Swapping side chains in a minibinder for a flavodoxin domain

Our target is a flavodoxin domain-containing protein from a Chloroflexota bacterium: MRRVLVVHASRHGGTAGIAEKIGAVLRADGVDAVVEPAARMPDPSDFDACVIGAGVYMGSWVKDGVDYLERYAPRLAGRPVWLFSSGPLPGSSKEAVDADDPYEGALGPAEGPGSGGRKKVEALSALFGPREHHVFQGAYDPKDPPKTISERLVRLMPASKDILPPGDFRDWDAIAAWAHRIASEVAQPVPLG

Our starting point is this 86-residue minibinder: MFDFKILSSPPSTREEFADQMIELRKLVKAAQNGGFDEVLNELLKGEASFKNKEETIRFFLSLGESGVLEEMSDEDFEEWIKKLRQ

Structure prediction before any mutation:
Amino acid sequence: MRRVLVVHASRHGGTAGIAEKIGAVLRADGVDAVVEPAARMPDPSDFDACVIGAGVYMGSWVKDGVDYLERYAPRLAGRPVWLFSSGPLPGSSKEAVDADDPYEGALGPAEGPGSGGRKKVEALSALFGPREHHVFQGAYDPKDPPKTISERLVRLMPASKDILPPGDFRDWDAIAAWAHRIASEVAQPVPLG
Amino acid sequence: MFDFKILSSPPSTREEFADQMIELRKLVKAAQNGGFDEVLNELLKGEASFKNKEETIRFFLSLGESGVLEEMSDEDFEEWIKKLRQ
Repeated sequence: MRRVLVVHASRHGGTAGIAEKIGAVLRADGVDAVVEPAARMPDPSDFDACVIGAGVYMGSWVKDGVDYLERYAPRLAGRPVWLFSSGPLPGSSKEAVDADDPYEGALGPAEGPGSGGRKKVEALSALFGPREHHVFQGAYDPKDPPKTISERLVRLMPASKDILPPGDFRDWDAIAAWAHRIASEVAQPVPLG
Repeated sequence: MFDFKILSSPPSTREEFADQMIELRKLVKAAQNGGFDEVLNELLKGEASFKNKEETIRFFLSLGESGVLEEMSDEDFEEWIKKLRQ
């Protein structure tokens, strides 16, 4: 049985839910899938393949996802790796999915701050050559407490109640279809080197 | 006083984005240092100047969830601003 590590990084759990669904579909397809948060730094060495995903805010992967790649990208070389990104907001995430741009931020330039920008993730990914970098829509739950003062300020503005409706915009059929393709690719015998 | 005119719509250039980040960081720092209610009241007044409320609110929420205005050091923020203007 092939073993696949599914790693996720998010601030509010939407990306974790995608990762759990991928893991469930892989297991249903006969793959031994283990789902772990990036912050736990799960070692990919014991797995035949990896799926690594992070939430994208302002054009940047969340820090835990970048940190995971910084630590483990060299060890991912020579094995199949898939990447995914998810946006936090309806509309912007849909546009990113439609445009096939894994780093599309809601409203800003393509480069994110610090280590989470598109160039950083692309450079780290070049060390292992991912088979695909897919983009999924996310979810918004205003009952999940704000993590920052900026977030708290915005949620208190009256206009935000009408503009930011709670909802789960994740396309579970698309996520499942993607995971089925991964399971099919992982199940195929690797040629002897 | 905060310049809500520069915040009235999402940026269309890297220079506009950098200018907005500088202004928004001032607001966040003021809110962190005991001025939360004052900053909120100023934002409520400035909302009337927003050219596209939906796009602007989504921009502010994404920015707030990123943590860049709160969590970056002054040194890292200034370096990021320099890169944006290049």

The site has two parts. One is a largely greasy stretch of the target from I149 to L164, met mainly by the binder's second and third helices. The other is a group of target loops carrying R11, H12, Y57, M58 and L89, which the third helix also reaches. Every structure and outcome here is a computed prediction, with no experimental measurement behind it. We build each design on the best so far, the parent sequence, and judge it against that parent.

If you make G64Y+E65V+S66M in the starting binder, predicted binding drops sharply. In the parent, these third-helix residues make backbone hydrogen bonds, G64 to target T148 and the other two to target R11. The variant cannot be placed reliably on the target. Larger side chains at 64 and 66 may crowd this close approach, but we cannot single out one swap.

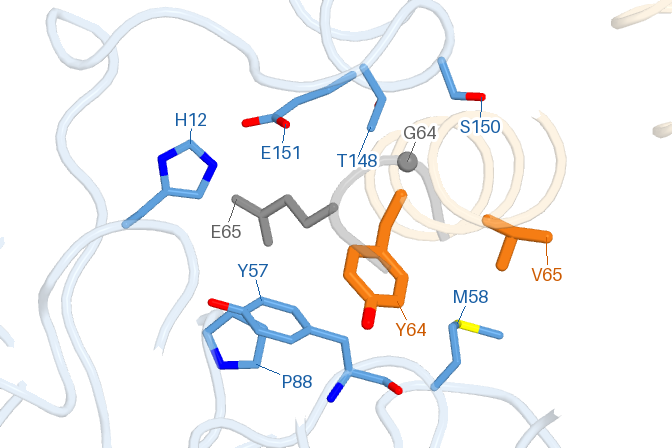
E65V and G64Y are overlaid on the parent's pose near target H12, Y57, T148 and E151, with old side chains gray, new ones orange and target residues blue. Dashes in these pictures mark polar contacts in a single prediction; the text counts only contacts that most of the models share.

With S62D, computed affinity improves over the parent. The serine, in the third helix, touches only target M58. Aspartate keeps that contact, adds target Y57 and hydrogen-bonds to the backbone of M58. A short carboxylate is a good partner for a backbone NH, which plausibly explains the gain. We carry S62D forward.

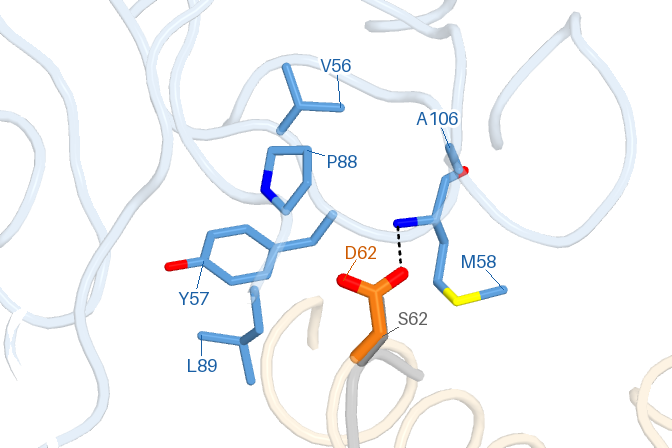
S62D is shown with target Y57, M58 and L89.

F60W is predicted to be roughly binding-neutral. This third-helix phenylalanine rests on target V154, and the larger tryptophan reaches target M157 too. Elsewhere some contacts form and others, such as binder F59 with target L107, disappear, so the changes may cancel. The parent sequence stays.

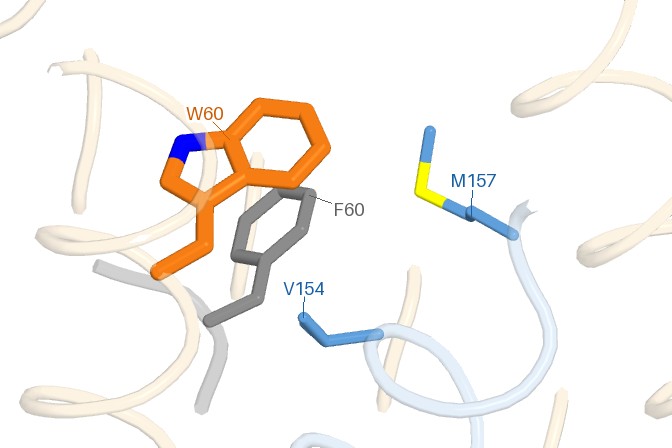
F60W appears beside target V154 and M157.

Look next at E15K, which hardly moves modelled binding. It reverses a charge on the binder's first helix, but neither glutamate nor lysine has a lasting contact with the target, so the charge presumably has little to act on. We keep E15.

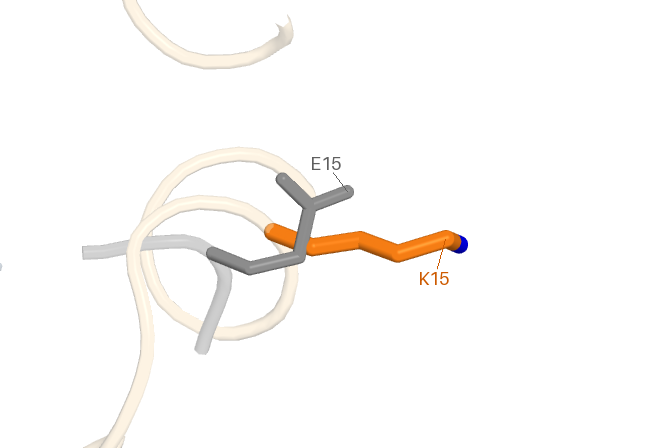
E15K is shown with no target residue near enough to draw.

The E70S form is expected to grip the target far less tightly. From the loop after the third helix, binder E70 lies against target T148 and hydrogen-bonds to the backbone of I149 and S150 and to the S150 side chain. With serine, no dependable complex emerges. An acid suits the exposed NH groups at the start of a helix, and serine probably lacks the reach and charge to replace it.

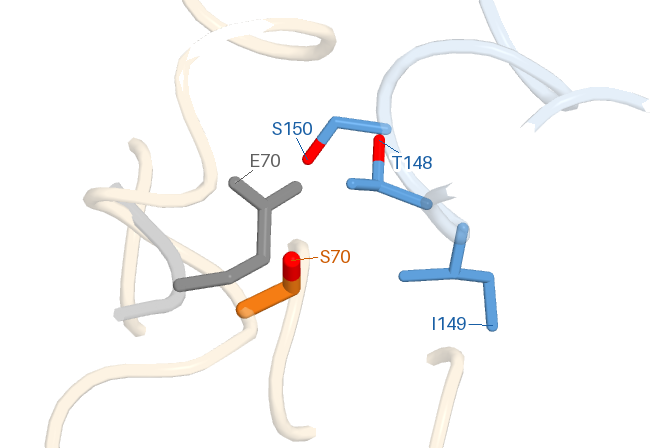
E70S is shown with target T148, I149 and S150.

Following E70G, the binder is predicted to bind much more weakly. Glycine has no side chain to offer target I149 and S150, and again the binding pose is uncertain. Together, the two swaps suggest that this glutamate is an anchor.

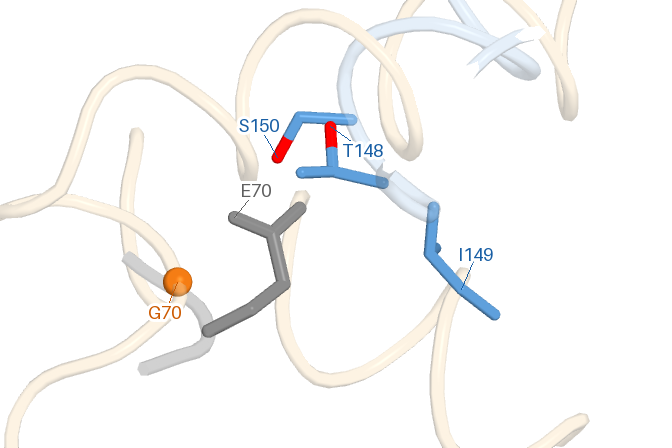
E70G is superimposed on the parent's pose beside target T148, I149 and S150.

If you make E71Y, one residue along, computed binding goes down. The glutamate forms a salt bridge with target R11, whereas tyrosine leans on target T148 and hydrogen-bonds to the backbone of K147. Either the lost charge pair or the added bulk could be responsible, and this design cannot separate them.

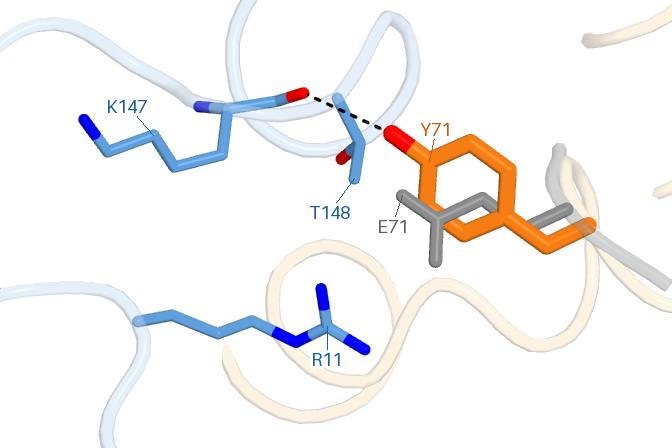
E71Y appears with target R11, K147 and T148.

In silico, the E47F variant's affinity declines. Binder E47, on the second helix, touches target M157 and A159 and hydrogen-bonds to the backbone of A159. Phenylalanine keeps both neighbors but loses the bond, and binder F50 slips off target M157. A wholly nonpolar ring may suit this spot poorly. The parent still carries only S62D.

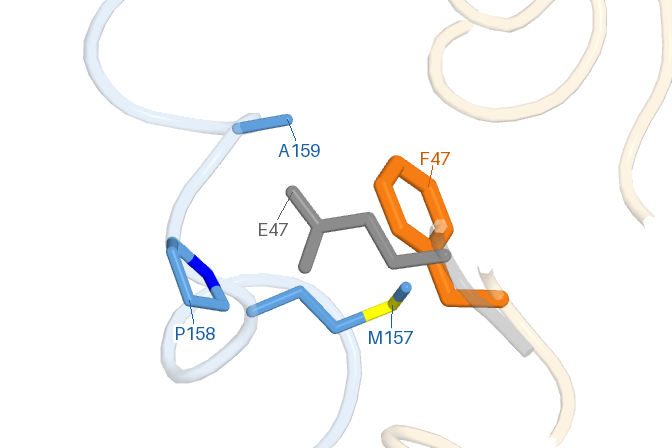
E47F is shown against target M157, P158 and A159.

R58I+D62E+E70M is a large predicted loss, with no trustworthy pose. All three original residues hydrogen-bond to the target's backbone: R58 to target P90, D62 to target M58, and E70 to target I149 and S150. Given the single swaps at 70, losing that glutamate could be enough, so we learn little about the other two.

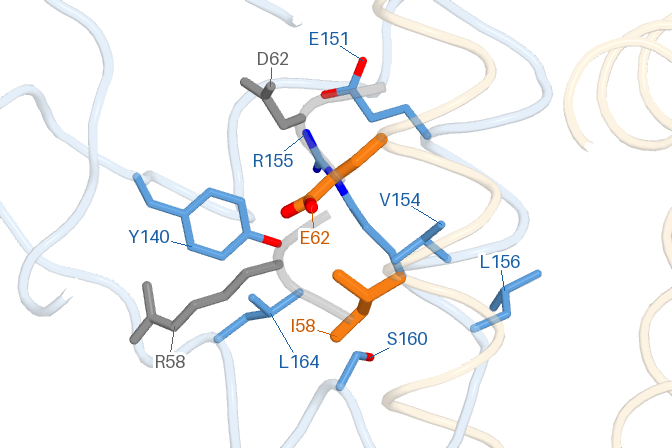
D62E and R58I are laid over the parent's pose, with target Y140, E151, R155 and L164 among the residues drawn.

Now look at S66I, which severely impairs modelled binding. The serine sits against target Y57 and M58 while its backbone bonds to target R11. With isoleucine, the binder finds no convincing position. A likely reading is that a branched, bulkier side chain does not fit so close to those loops.

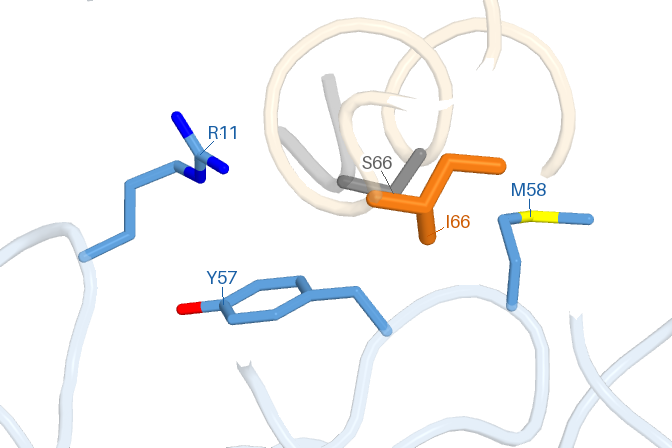
S66I is overlaid on the parent's pose near target R11, Y57 and M58.

The I57M+F60W+E65F form grips the target more tightly in the prediction. All three sit on the third helix. Methionine at 57 stays on the greasy stretch, gaining target V154 and giving up L164, and tryptophan at 60 meets target M157 in place of V154. At 65, the old glutamate lies near the like charge of target E151. Phenylalanine removes that pairing, keeps the backbone bond to target R11 and the packing with H12, Y57 and E151, and adds Y140, R155 and L164. Relief of repulsion is an attractive explanation, and F60W alone was neutral, but no design isolates the cause. All three swaps enter the parent sequence.

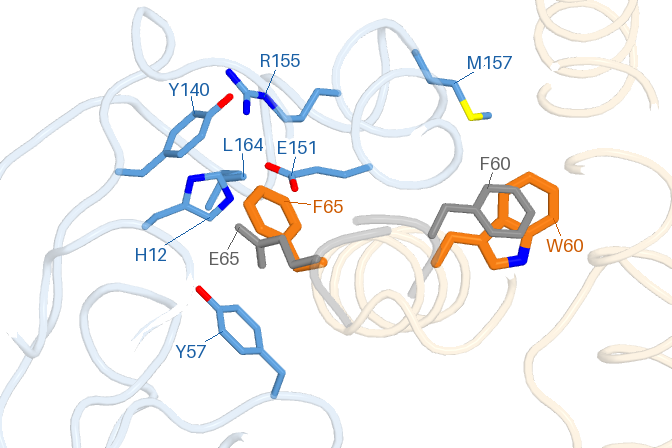
E65F and F60W are shown with target H12, Y57, Y140, E151, R155, M157 and L164.

Following I22V, the binder is expected to bind about as strongly as before. The swap trims one carbon from a first-helix residue that has no persistent target contact in either form. We keep I22.

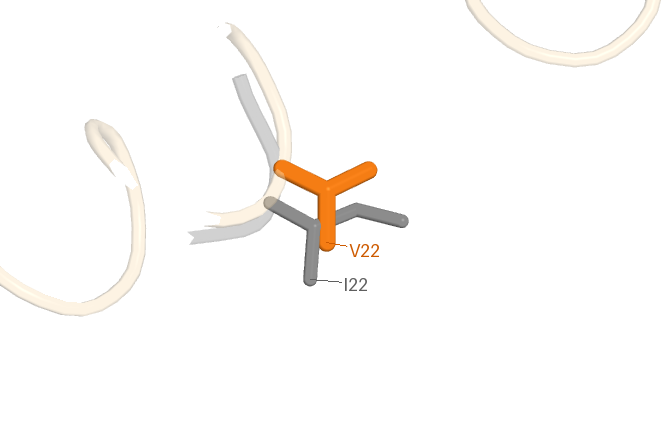
I22V is shown without target residues, as none is close enough.

If you make E47Y, predicted binding goes up. Tyrosine lies on target M157 and A159 and gives up the backbone hydrogen bond, just as phenylalanine did, so the local contacts do not explain their opposite outcomes. The hydroxyl may suit a partly exposed position, but the parent has also changed since E47F. Elsewhere, binder L61 and D62 pick up target L89. We carry E47Y forward.

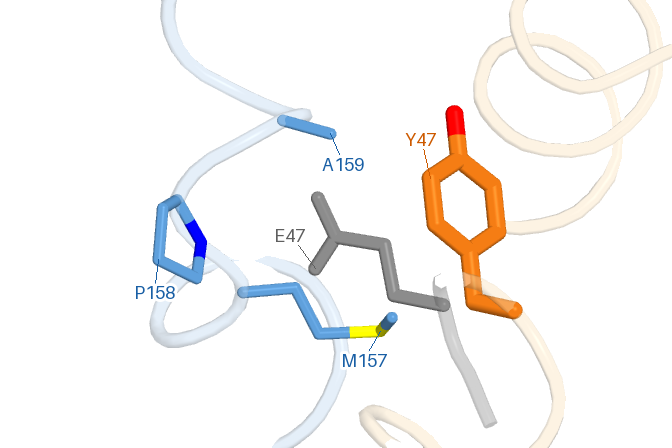
E47Y is shown against target M157, P158 and A159.

With E71W, computed affinity falls below the parent's. Tryptophan abandons the salt bridge to target R11 and settles against target K63, G114 and S115, while binder R58 loses its bond to target P90. As with tyrosine here, new contacts bring no benefit, perhaps because a large ring disturbs how the loop sits.

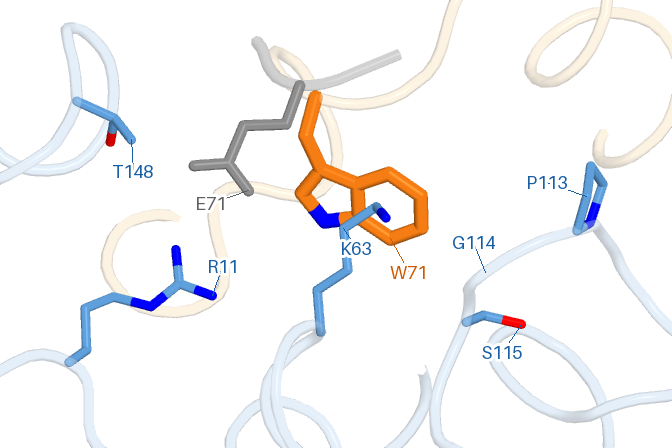
E71W appears with target R11, K63, G114 and S115.

F65L is a predicted gain for binding. Leucine retains the backbone bond to target R11 and the contacts with H12, Y57, E151 and L164, but lets go of Y140 and R155. Meanwhile binder R14, R58 and S66 gain contacts with target A106, L89 and Y57, respectively. The smaller nonpolar side chain may let the whole binder seat better. F65L joins the parent sequence.

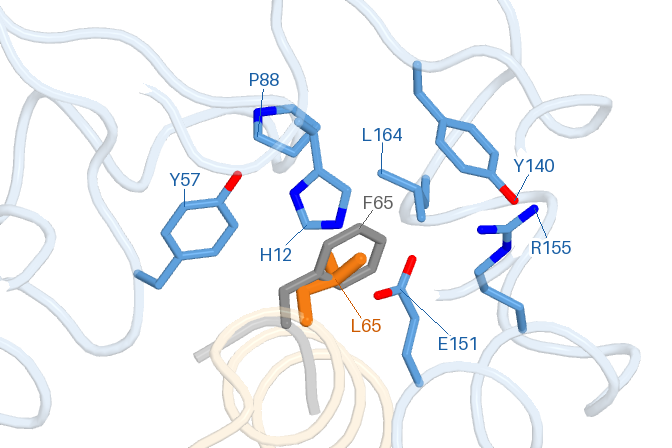
F65L is shown among target H12, Y57, Y140, E151, R155 and L164.

Consider R58M+D62S+S66N, which greatly weakens modelled binding. Methionine at 58 still touches target L89 and I163, but loses arginine's bond to the P90 backbone and its salt bridge with target E95. Serine at 62 keeps only its packing with target M58. Asparagine at 66 gains hydrogen bonds to target R11 and Y57, evidently without compensating. Undoing S62D probably contributes, though we cannot apportion the loss.

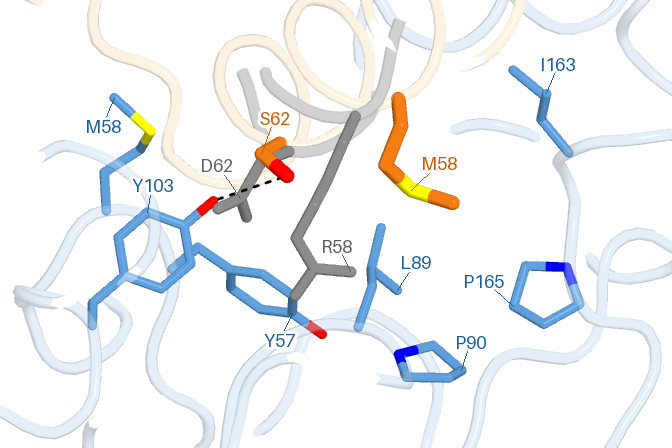
R58M and D62S are shown with target Y57, M58, L89, P90 and I163.

The F17L form is predicted to hold on about as tightly as the parent. On the first helix, phenylalanine touches target M58, Y103, A106 and L107, while leucine reaches only Y103 and L107. A smaller hydrophobic group seems sufficient, but offers no advantage, so F17 stays.

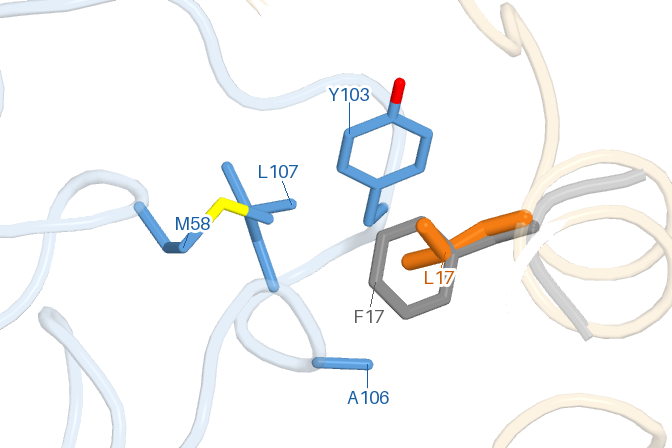
F17L appears with target M58, Y103, A106 and L107.

Following E71G, computed binding is about as strong as before. Glycine gives up both the salt bridge with target R11 and the contact with T148. The bridge therefore looks dispensable, at least in this parent, and the losses with tyrosine and tryptophan more likely reflect their bulk. We keep E71.

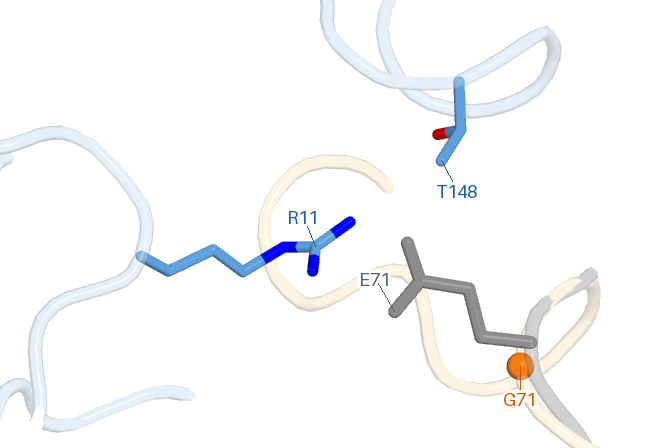
E71G is shown with target R11 and T148.

The best design overall carries E47Y+I57M+F60W+S62D+E65L and is predicted to bind far better than the start, with a confidently modelled interface: MFDFKILSSPPSTREEFADQMIELRKLVKAAQNGGFDEVLNELLKGYASFKNKEETMRFWLDLGLSGVLEEMSDEDFEEWIKKLRQ

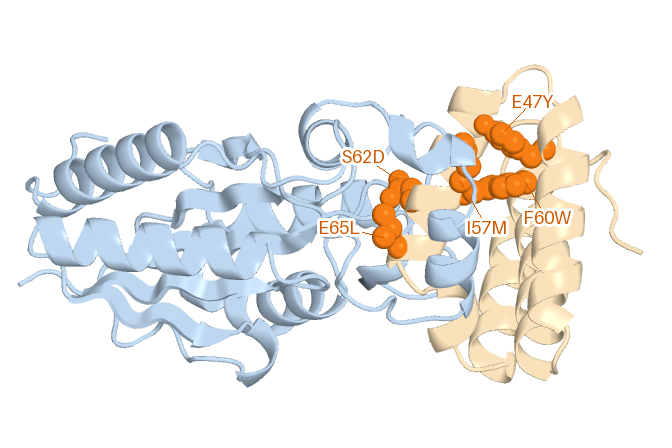
The whole final complex has the target in pale blue, the binder in pale orange and the side chains that differ from the start as orange spheres.

So what does this target want? The predictions favor polar side chains that meet its backbone: glutamate at binder position 70 for target I149 and S150, and aspartate at 62 for target M58. Arginine at 58, reaching target P90 and E95, looks worth keeping, although it was never swapped alone.

Around these, they favor nonpolar cover. Binder F36, L40, L43, M57, W60 and L61 line the greasy stretch, though their individual worth is unproven. Tyrosine is favored at 47, where phenylalanine fared poorly in an earlier parent, and at 65, beside target E151, leucine does better than a larger ring.

They argue against replacing binder E70, putting isoleucine in place of the small S66, or placing large aromatics at 71. And they caution against judging a swap by how much it touches, since a side chain can reach more of the target and still lower predicted binding.